# Design review: a minibinder for 2-amino-4-hydroxy-6-hydroxymethyldihydropteridine pyrophosphokinase

The target is 2-amino-4-hydroxy-6-hydroxymethyldihydropteridine pyrophosphokinase from Bacteroidia.

Target sequence: MHQVFLGIGGNIGNKRLNAEKIYVLAEEELGVILEKSSVYETPPWGFQAEENFWNQVLYIETGLEPEELLFKIEKIEQQFGRKREPGKYSSREMDIDILYFDDLILNEEKLCIPHPRIARRLFVLVPLVEIAPGFIHPQFKLTNRQLLAQCDDNAQIKKIEL

Starting binder sequence: RFDYKEWYEGFKYFKKKYGKLFLKLYKLGQKGDEKGFKKLLRKFEKKYKIKLSDKLISQLLELAKENKDPEDWMFILFSFYDAFNDDFIEKIFQ

The two are predicted to dock like this:
């Protein structure tokens, strides 16, 4: 069994309904949800808050290997009617990213673990620090708290309730 | 979805263009030559207008001591700069 952190989120549709659906699908197809962070909301880009993004981190236990996990994730995303050819502002009902998979370091054209953008994004780091502040990034050898302290993202993050 | 293929192609370009420089940095790190390591790395940073904090550079130095494969360390170096500089890929493609 593997310990995995998933980032989930989107910016269109009914966020409560989408979140409830993803929890069901994740437990049906991916594994057991051990913990969920709070949900956080960010504006899409600074001064113009047309469609806010919501983000949450799930901590799961899975028997799936990384490639199989990614395949199942892609199938789940398809059920949310994702726009694959976005316009000027890409909108998604649901996006699921593999953030960490045990202490695995995987660097391949089809999948990189840990996710390359963990350290750049407050909407990833804030929920990660909420539920796993001491978890060590296996490549950088820094905790999520240390990564958050170094993060240069100026996005406004607001904890919300669904 | 994050474009893993495009990102990974950036690393291959980085290694092809700067691999000799990074091998030198790796060897300086393994010798514990902190002054030489920082001097060479800061020169590279100034040329491309990129930056890591002194704490992150110290971590890179320690990881060079721990890593027996210089190409694994070069990937870590690429990953650090990409993680902490939004326009890193664009700048190194100049």
């Amino acid at each position: 069994m593997h310990q995995v952190f998933l980032g989930i989120g989107g910016n269109i549709g009914n966020k409560r309904l989408n979140a409830e659906k993803i929890y069901v699908l994740a437990e049906e197809e991916l594994g057991v949800i051990l913990e969920k962070s709070s949900v956080y909301e960010t504006p899409p880009w600074g001064f113009q808050a047309e469609e806010n993004f919501w983000n949450q981190v799930l901590y799961i236990e899975t028997g799936l290997e990384p490639e199989e996990l990614l395949f199942k994730i892609e199938k789940i995303e398809q059920q949310f009617g994702r726009k694959r050819e976005p316009g000027k502002y890409s909108s998604r009902e649901m996006d699921i990213d593999i953030l960490y998979f045990d202490d695995l370091i995987l660097n391949e054209e089809k999948l990189c673990i840990p996710h390359p953008r963990i350290a750049r994004r407050l909407f990833v780091l804030v929920p990660l620090v909420e539920i796993a502040p001491g978890f060590i990034h296996p490549q950088f050898k820094l905790t999520n708290r240390q990564l958050l302290a170094q993060c240069d993202d100026n996005a406004q993050i607001k904890k919300i309730e669904l | 979805r994050f474009d893993y293929k495009e990102w990974y192609e950036g690393f291959k370009y980085f290694k092809k263009k700067y691999g000799k420089l990074f091998l030198k940095l790796y060897k300086l790190g393994q010798k514990g030559d902190e002054k030489g390591f920082k001097k060479l790395l800061r020169k590279f940073e100034k040329k491309y207008k990129i930056k890591l904090s002194d704490k992150l550079i110290s971590q890179l130095l320690e990881l060079a001591k721990e890593n027996k494969d210089p190409e694994d360390w070069m990937f870590i170096l690429f990953s650090f700069y990409d993680a902490f500089n939004d326009d890193f890929i664009e700048k190194i493609f100049q």

All structures and binding effects described here are computed predictions, not measurements.

## p.Ala83Asn

The first candidate puts asparagine in place of Ala83, which sits in binder helix 4 against target Phe140. Given this edit, it is expected to bind far more weakly than the parent sequence. No reliable bound arrangement emerges, so crowding by the larger, polar side chain is only a guess.

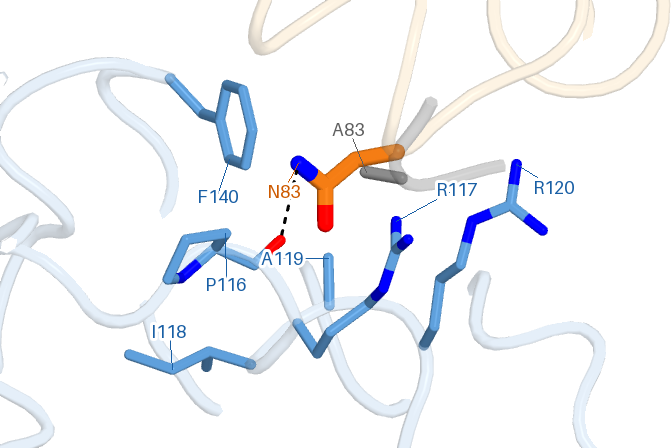
p.Ala83Asn near target Arg120 and Phe140, with the old side chain gray, the new one orange and target residues blue. Throughout, dashed lines are the polar contacts of just the one model drawn; the text goes by what most predictions agree on, which may be fewer bonds.

## p.Trp7Phe

Trp7, in binder helix 1, rests on target Cys112 and Pro116. Phenylalanine renders the binder more potent in the prediction, and the edit is carried forward. The smaller ring keeps both partners and may let the binder settle better, since binder Gln59 now reaches target Leu142, and binder Leu63 meets target Phe140 and Lys141.

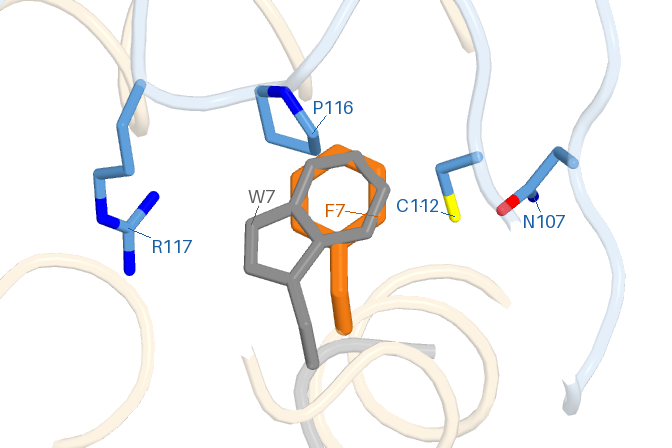
p.Trp7Phe beside target Cys112 and Pro116.

## p.Asp86Leu

Binder loop residue Asp86 holds target Arg120 through a salt bridge and a backbone hydrogen bond. The leucine candidate's predicted grip is far looser than before. Its placement is uncertain, but removing the arginine's charge partner is a plausible cause.

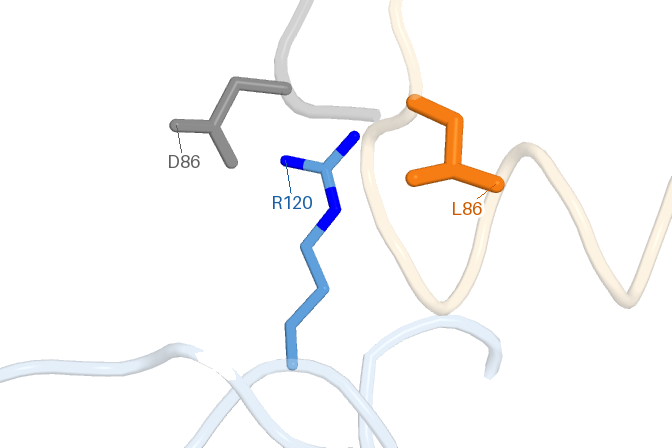
p.Asp86Leu, overlaid on the parent's pose, with target Arg120.

## p.Tyr4Trp

Tyr4, in binder helix 1, lies along target Lys110, Leu111, Cys112 and His115. With tryptophan, the modelled binder ends up binding worse. The larger ring adds target Pro116 but may displace its own helix: binder Lys5 loses its backbone hydrogen bond to target Glu109, and binder Tyr8 leaves target Asn107 and Glu108.

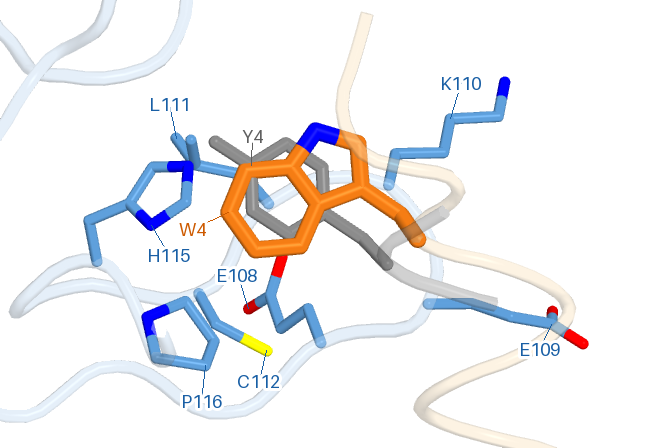
p.Tyr4Trp with target Lys110, Leu111, Cys112, His115 and Pro116.

## p.Ala83Leu

Leucine replaces binder Ala83, the helix 4 neighbor of target Phe140. The edit is worth a look because it severely impairs predicted binding. Leu83 lies against target Arg120 instead, and binder Ser53 and Leu56 lose target Gln150. With both polar and nonpolar replacements faring badly, size is the likely problem.

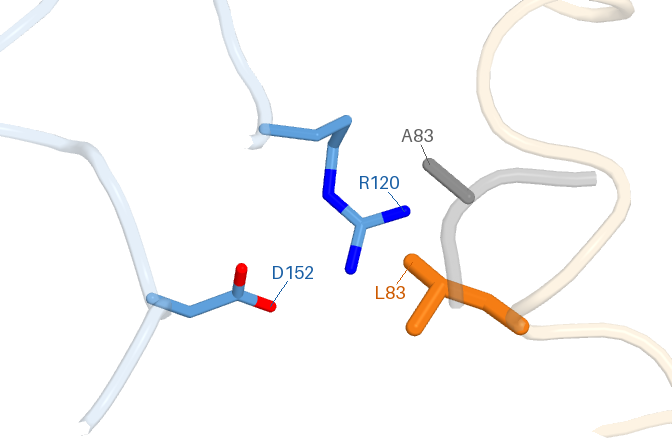
p.Ala83Leu near target Arg120 and Asp152, with the parent overlaid on the new pose.

## p.Phe80Gly

This edit removes the side chain of binder Phe80, another helix 4 contact for target Phe140. The computed affinity trails that of the parent sequence by a wide margin. The candidate cannot be placed with confidence; glycine's flexibility may destabilize the helix.

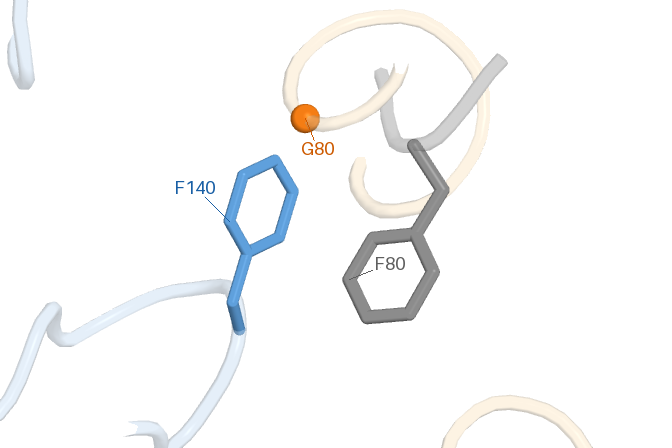
p.Phe80Gly, overlaid on the parent's pose, with target Phe140.

## p.Arg1Gly

Arg1, at the binder's N-terminus, forms salt bridges with target Glu77 and Asp97 and a hydrogen bond to the backbone of target Ile96. Given glycine here, binding is expected to fall far short of the parent sequence's. The Gly1 backbone bonds to those same residues and target Asp95, while binder Tyr8, Leu56 and Leu63 lose packing. Backbone bonds apparently cannot replace a substantial side chain.

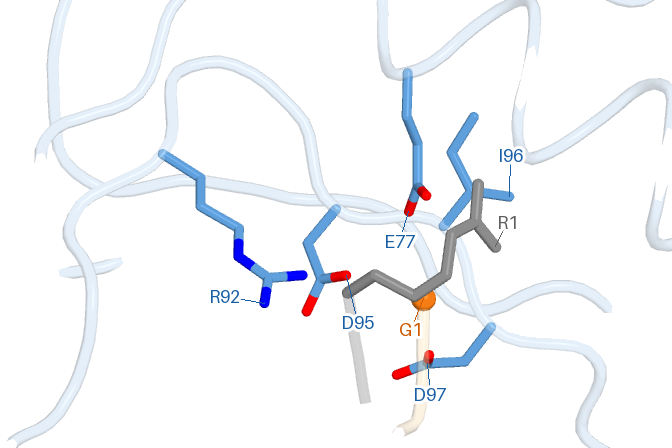
p.Arg1Gly near target Glu77, Asp95, Ile96 and Asp97, with the parent overlaid on the new pose.

## p.Phe80Trp

Tryptophan enlarges the ring that binder Phe80 presents to target Phe140. It renders the binder much less potent in the model. Trp80 still meets Phe140, but binder Ser53 and Phe75 lose target Gln150 and Gln139, respectively, and binder Asp82 loses its backbone bond to target Arg120. The bulk probably shifts helix 4.

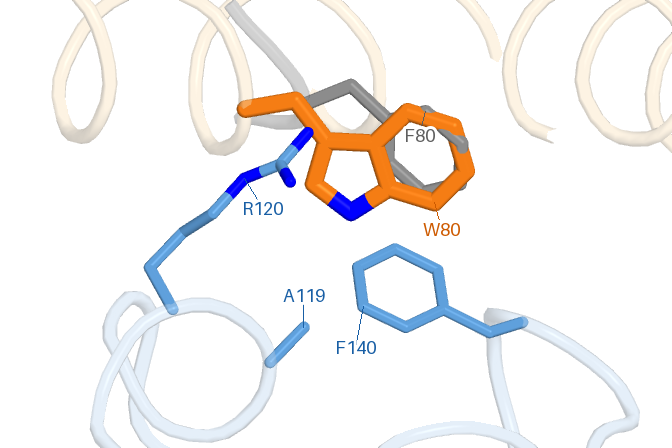
p.Phe80Trp near target Ala119, Arg120 and Phe140, with the parent overlaid on the new pose.

## p.Phe80Ala

Alanine trims binder Phe80, beside target Phe140, to a methyl group. The candidate's predicted grip is about as tight as before, and the parent sequence stays. Ala80 still touches Phe140, although binder helix 3 loses some packing. The ring thus seems dispensable, and alanine's preference for helices may explain why it fares better than glycine.

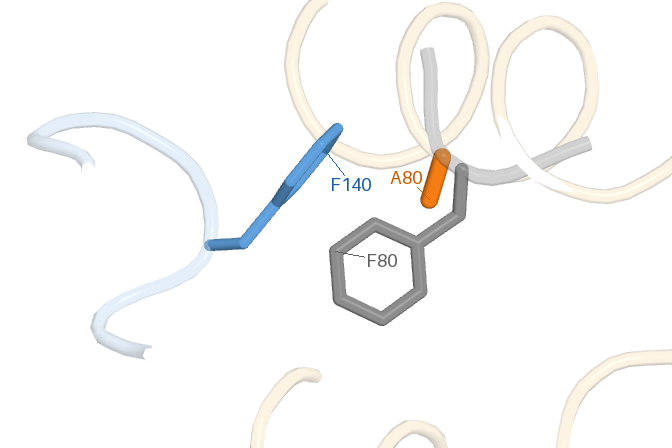
p.Phe80Ala beside target Phe140.

## p.Arg1Trp

Tryptophan replaces binder Arg1, the charge partner of target Glu77 and Asp97. The modelled binder ends up binding about as well as before, and Arg1 stays. Trp1 hydrogen-bonds to target Asp97 and lies against it and target His115, Arg117, Arg121, Phe123 and Val124. This broad packing, unavailable to glycine, may offset the lost salt bridges.

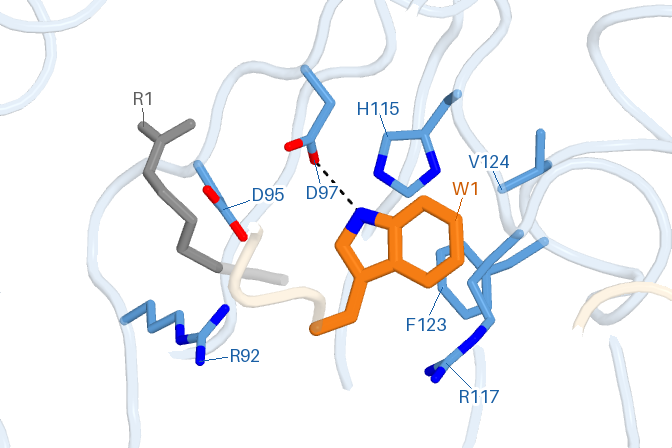
p.Arg1Trp near target Asp97, His115, Arg117, Phe123 and Val124, with the parent overlaid on the new pose.

## p.Phe80Tyr

Tyrosine adds a hydroxyl to binder Phe80 where it faces target Phe140. The edit deserves a look because it impairs predicted binding. Tyr80 keeps that contact and binder Phe84 gains packing, but binder Tyr8 leaves target Asn107 and Glu108, and binder Ser53 releases target Gln150. As with tryptophan, outgrowing phenylalanine seems to disturb the fit elsewhere.

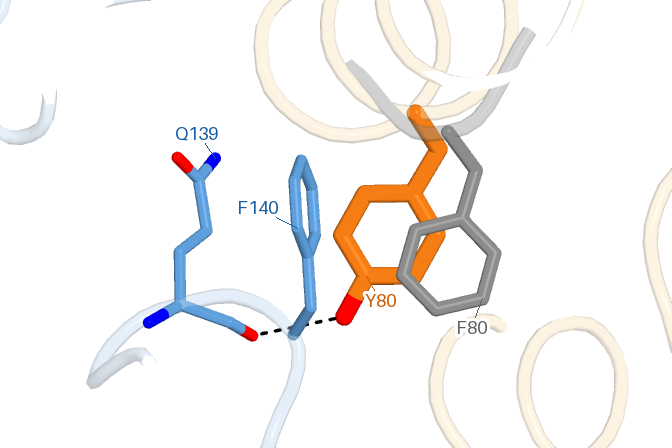
p.Phe80Tyr with target Gln139 and Phe140.

## p.Ser53Thr

Ser53, in a binder loop, hydrogen-bonds to target Gln150. The computed affinity conferred by threonine exceeds that of the parent sequence, and the edit is carried forward alongside p.Trp7Phe. Thr53 makes the same bond, so the contacts do not explain the gain; its branched side chain may steady the loop.

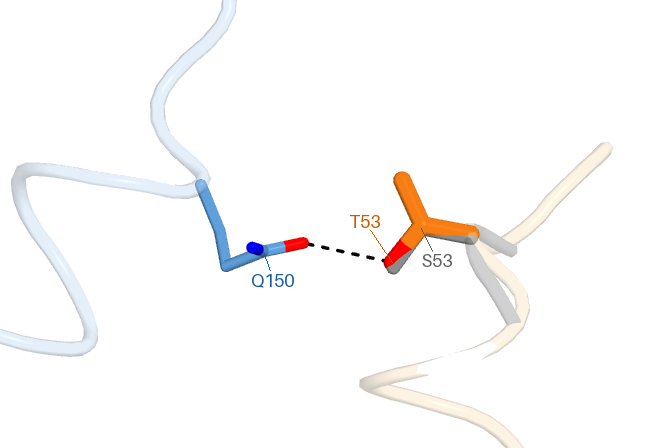
p.Ser53Thr beside target Gln150.

## p.Asp82Tyr

Asp82, in binder helix 4, forms salt bridges with target Arg117 and Arg120, and its backbone also bonds to Arg120. Given tyrosine here, the candidate is expected to surpass the parent sequence in binding, and it becomes the new parent. Tyr82 keeps the backbone bond, hydrogen-bonds to target Arg117 and rests against target Pro116 and Arg120. Aromatic packing combined with a polar contact apparently outweighs the lost charge pairing.

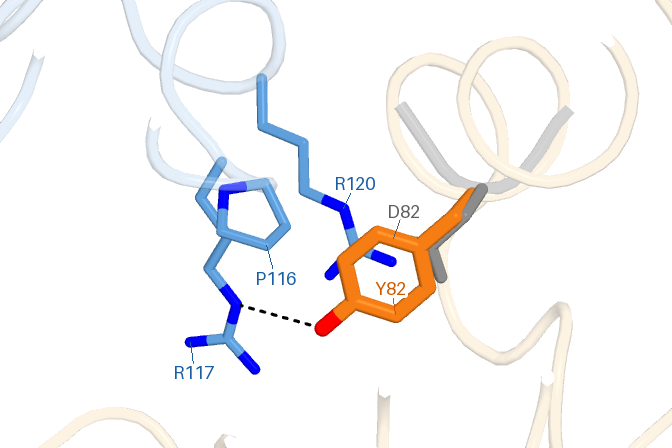
p.Asp82Tyr with target Pro116, Arg117 and Arg120.

## p.Tyr4Met

Binder Tyr4 now contacts target Lys110, Leu111 and Cys112. Methionine renders the binder less potent in the prediction. Met4 keeps these partners and adds target His115 and Pro116, while binder Lys5 gains a salt bridge to target Glu109. The contacts leave the loss unexplained, though a flexible chain may fit less well than tyrosine's ring.

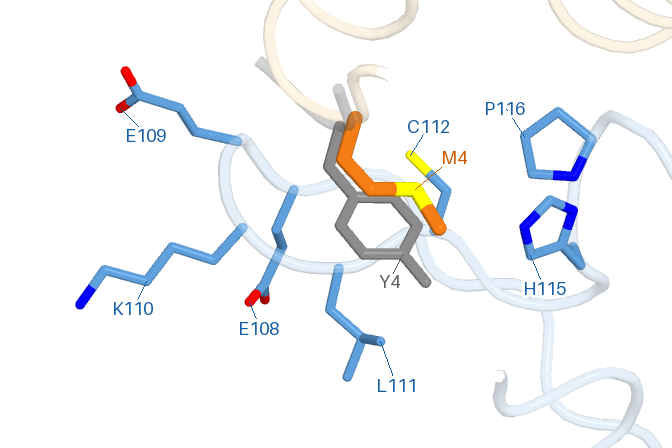
p.Tyr4Met with target Lys110, Leu111, Cys112, His115 and Pro116.

## p.Ile57Ala

Ile57, in binder helix 3, has no lasting contact with the target. The alanine candidate's predicted grip is essentially no tighter or looser, and the edit is not kept. Ala57 also stays off the interface, which probably explains the result.

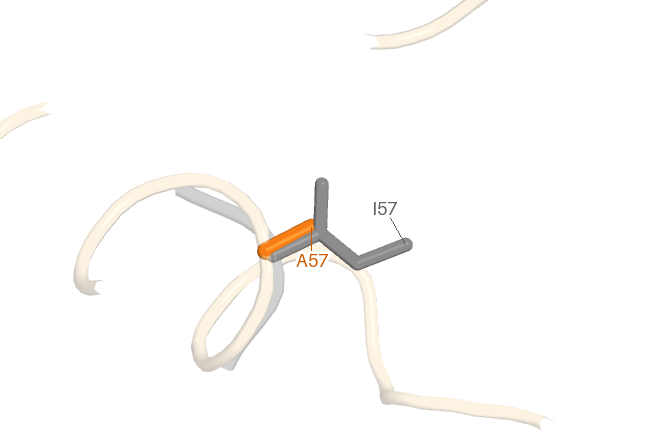
p.Ile57Ala, with no target residue near enough to draw.

## p.Phe75Tyr

Phe75, in binder helix 4, sits against target Asn107 and Gln139. As for tyrosine here, the binder is predicted to bind about as well as before, and Phe75 stays. Tyr75 retains the packing and adds a hydrogen bond to target Asn107, which may only repay the cost of taking its hydroxyl out of water.

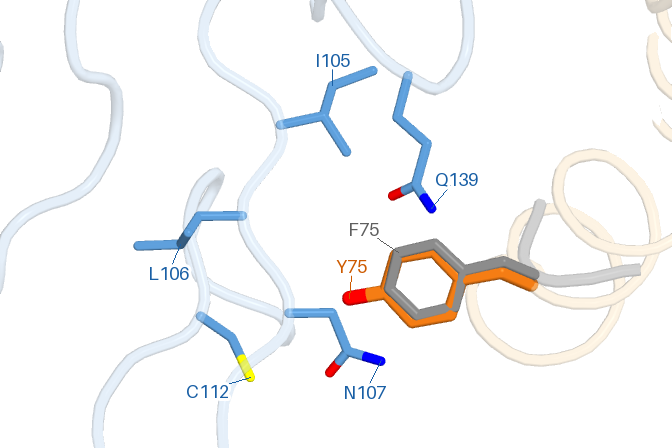
p.Phe75Tyr with target Asn107 and Gln139.

## The final design

The best design overall is p.Trp7Phe/p.Ser53Thr/p.Asp82Tyr. It is predicted to bind far better than the starting binder, with a confidently modelled interface.

Final sequence: RFDYKEFYEGFKYFKKKYGKLFLKLYKLGQKGDEKGFKKLLRKFEKKYKIKLTDKLISQLLELAKENKDPEDWMFILFSFYYAFNDDFIEKIFQ

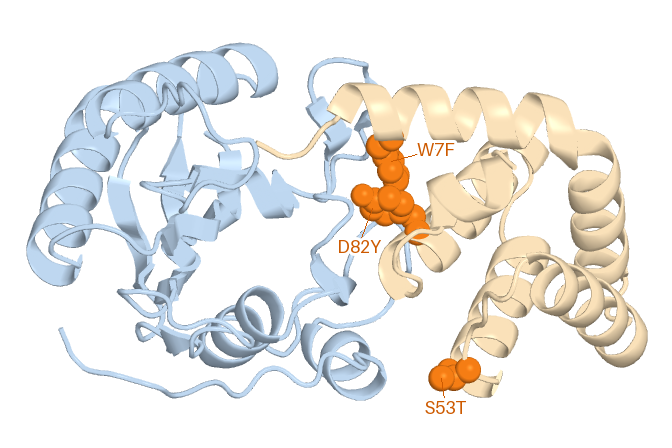
The final complex, with the target pale blue, the binder pale orange and the side chains of p.Trp7Phe/p.Ser53Thr/p.Asp82Tyr as orange spheres.

## What the predictions favor

Along target Asn107 to Pro116, the predictions favor medium-sized aromatic side chains: binder Tyr4 over tryptophan or methionine, and binder Phe7 over tryptophan. Binder Phe2 and Tyr8 also cover this stretch but are untested. Binder position 1 appears to need a large side chain, either arginine for the target's acidic residues or tryptophan for packing nearby.

Around target Arg117 and Arg120, the predictions favor tyrosine at binder position 82 and aspartate over leucine at 86, so each salt bridge needs judging separately. Threonine at binder position 53 is preferred to serine opposite target Gln150.

Beside target Gln139 and Phe140, binder position 75 accepts phenylalanine or tyrosine, 80 accepts phenylalanine or alanine, and 83 favors alanine. The main things to avoid are glycine at binder positions 1 and 80, and added bulk at 80 and 83. A new contact alone does not reliably improve predicted binding, particularly when others are lost across the interface.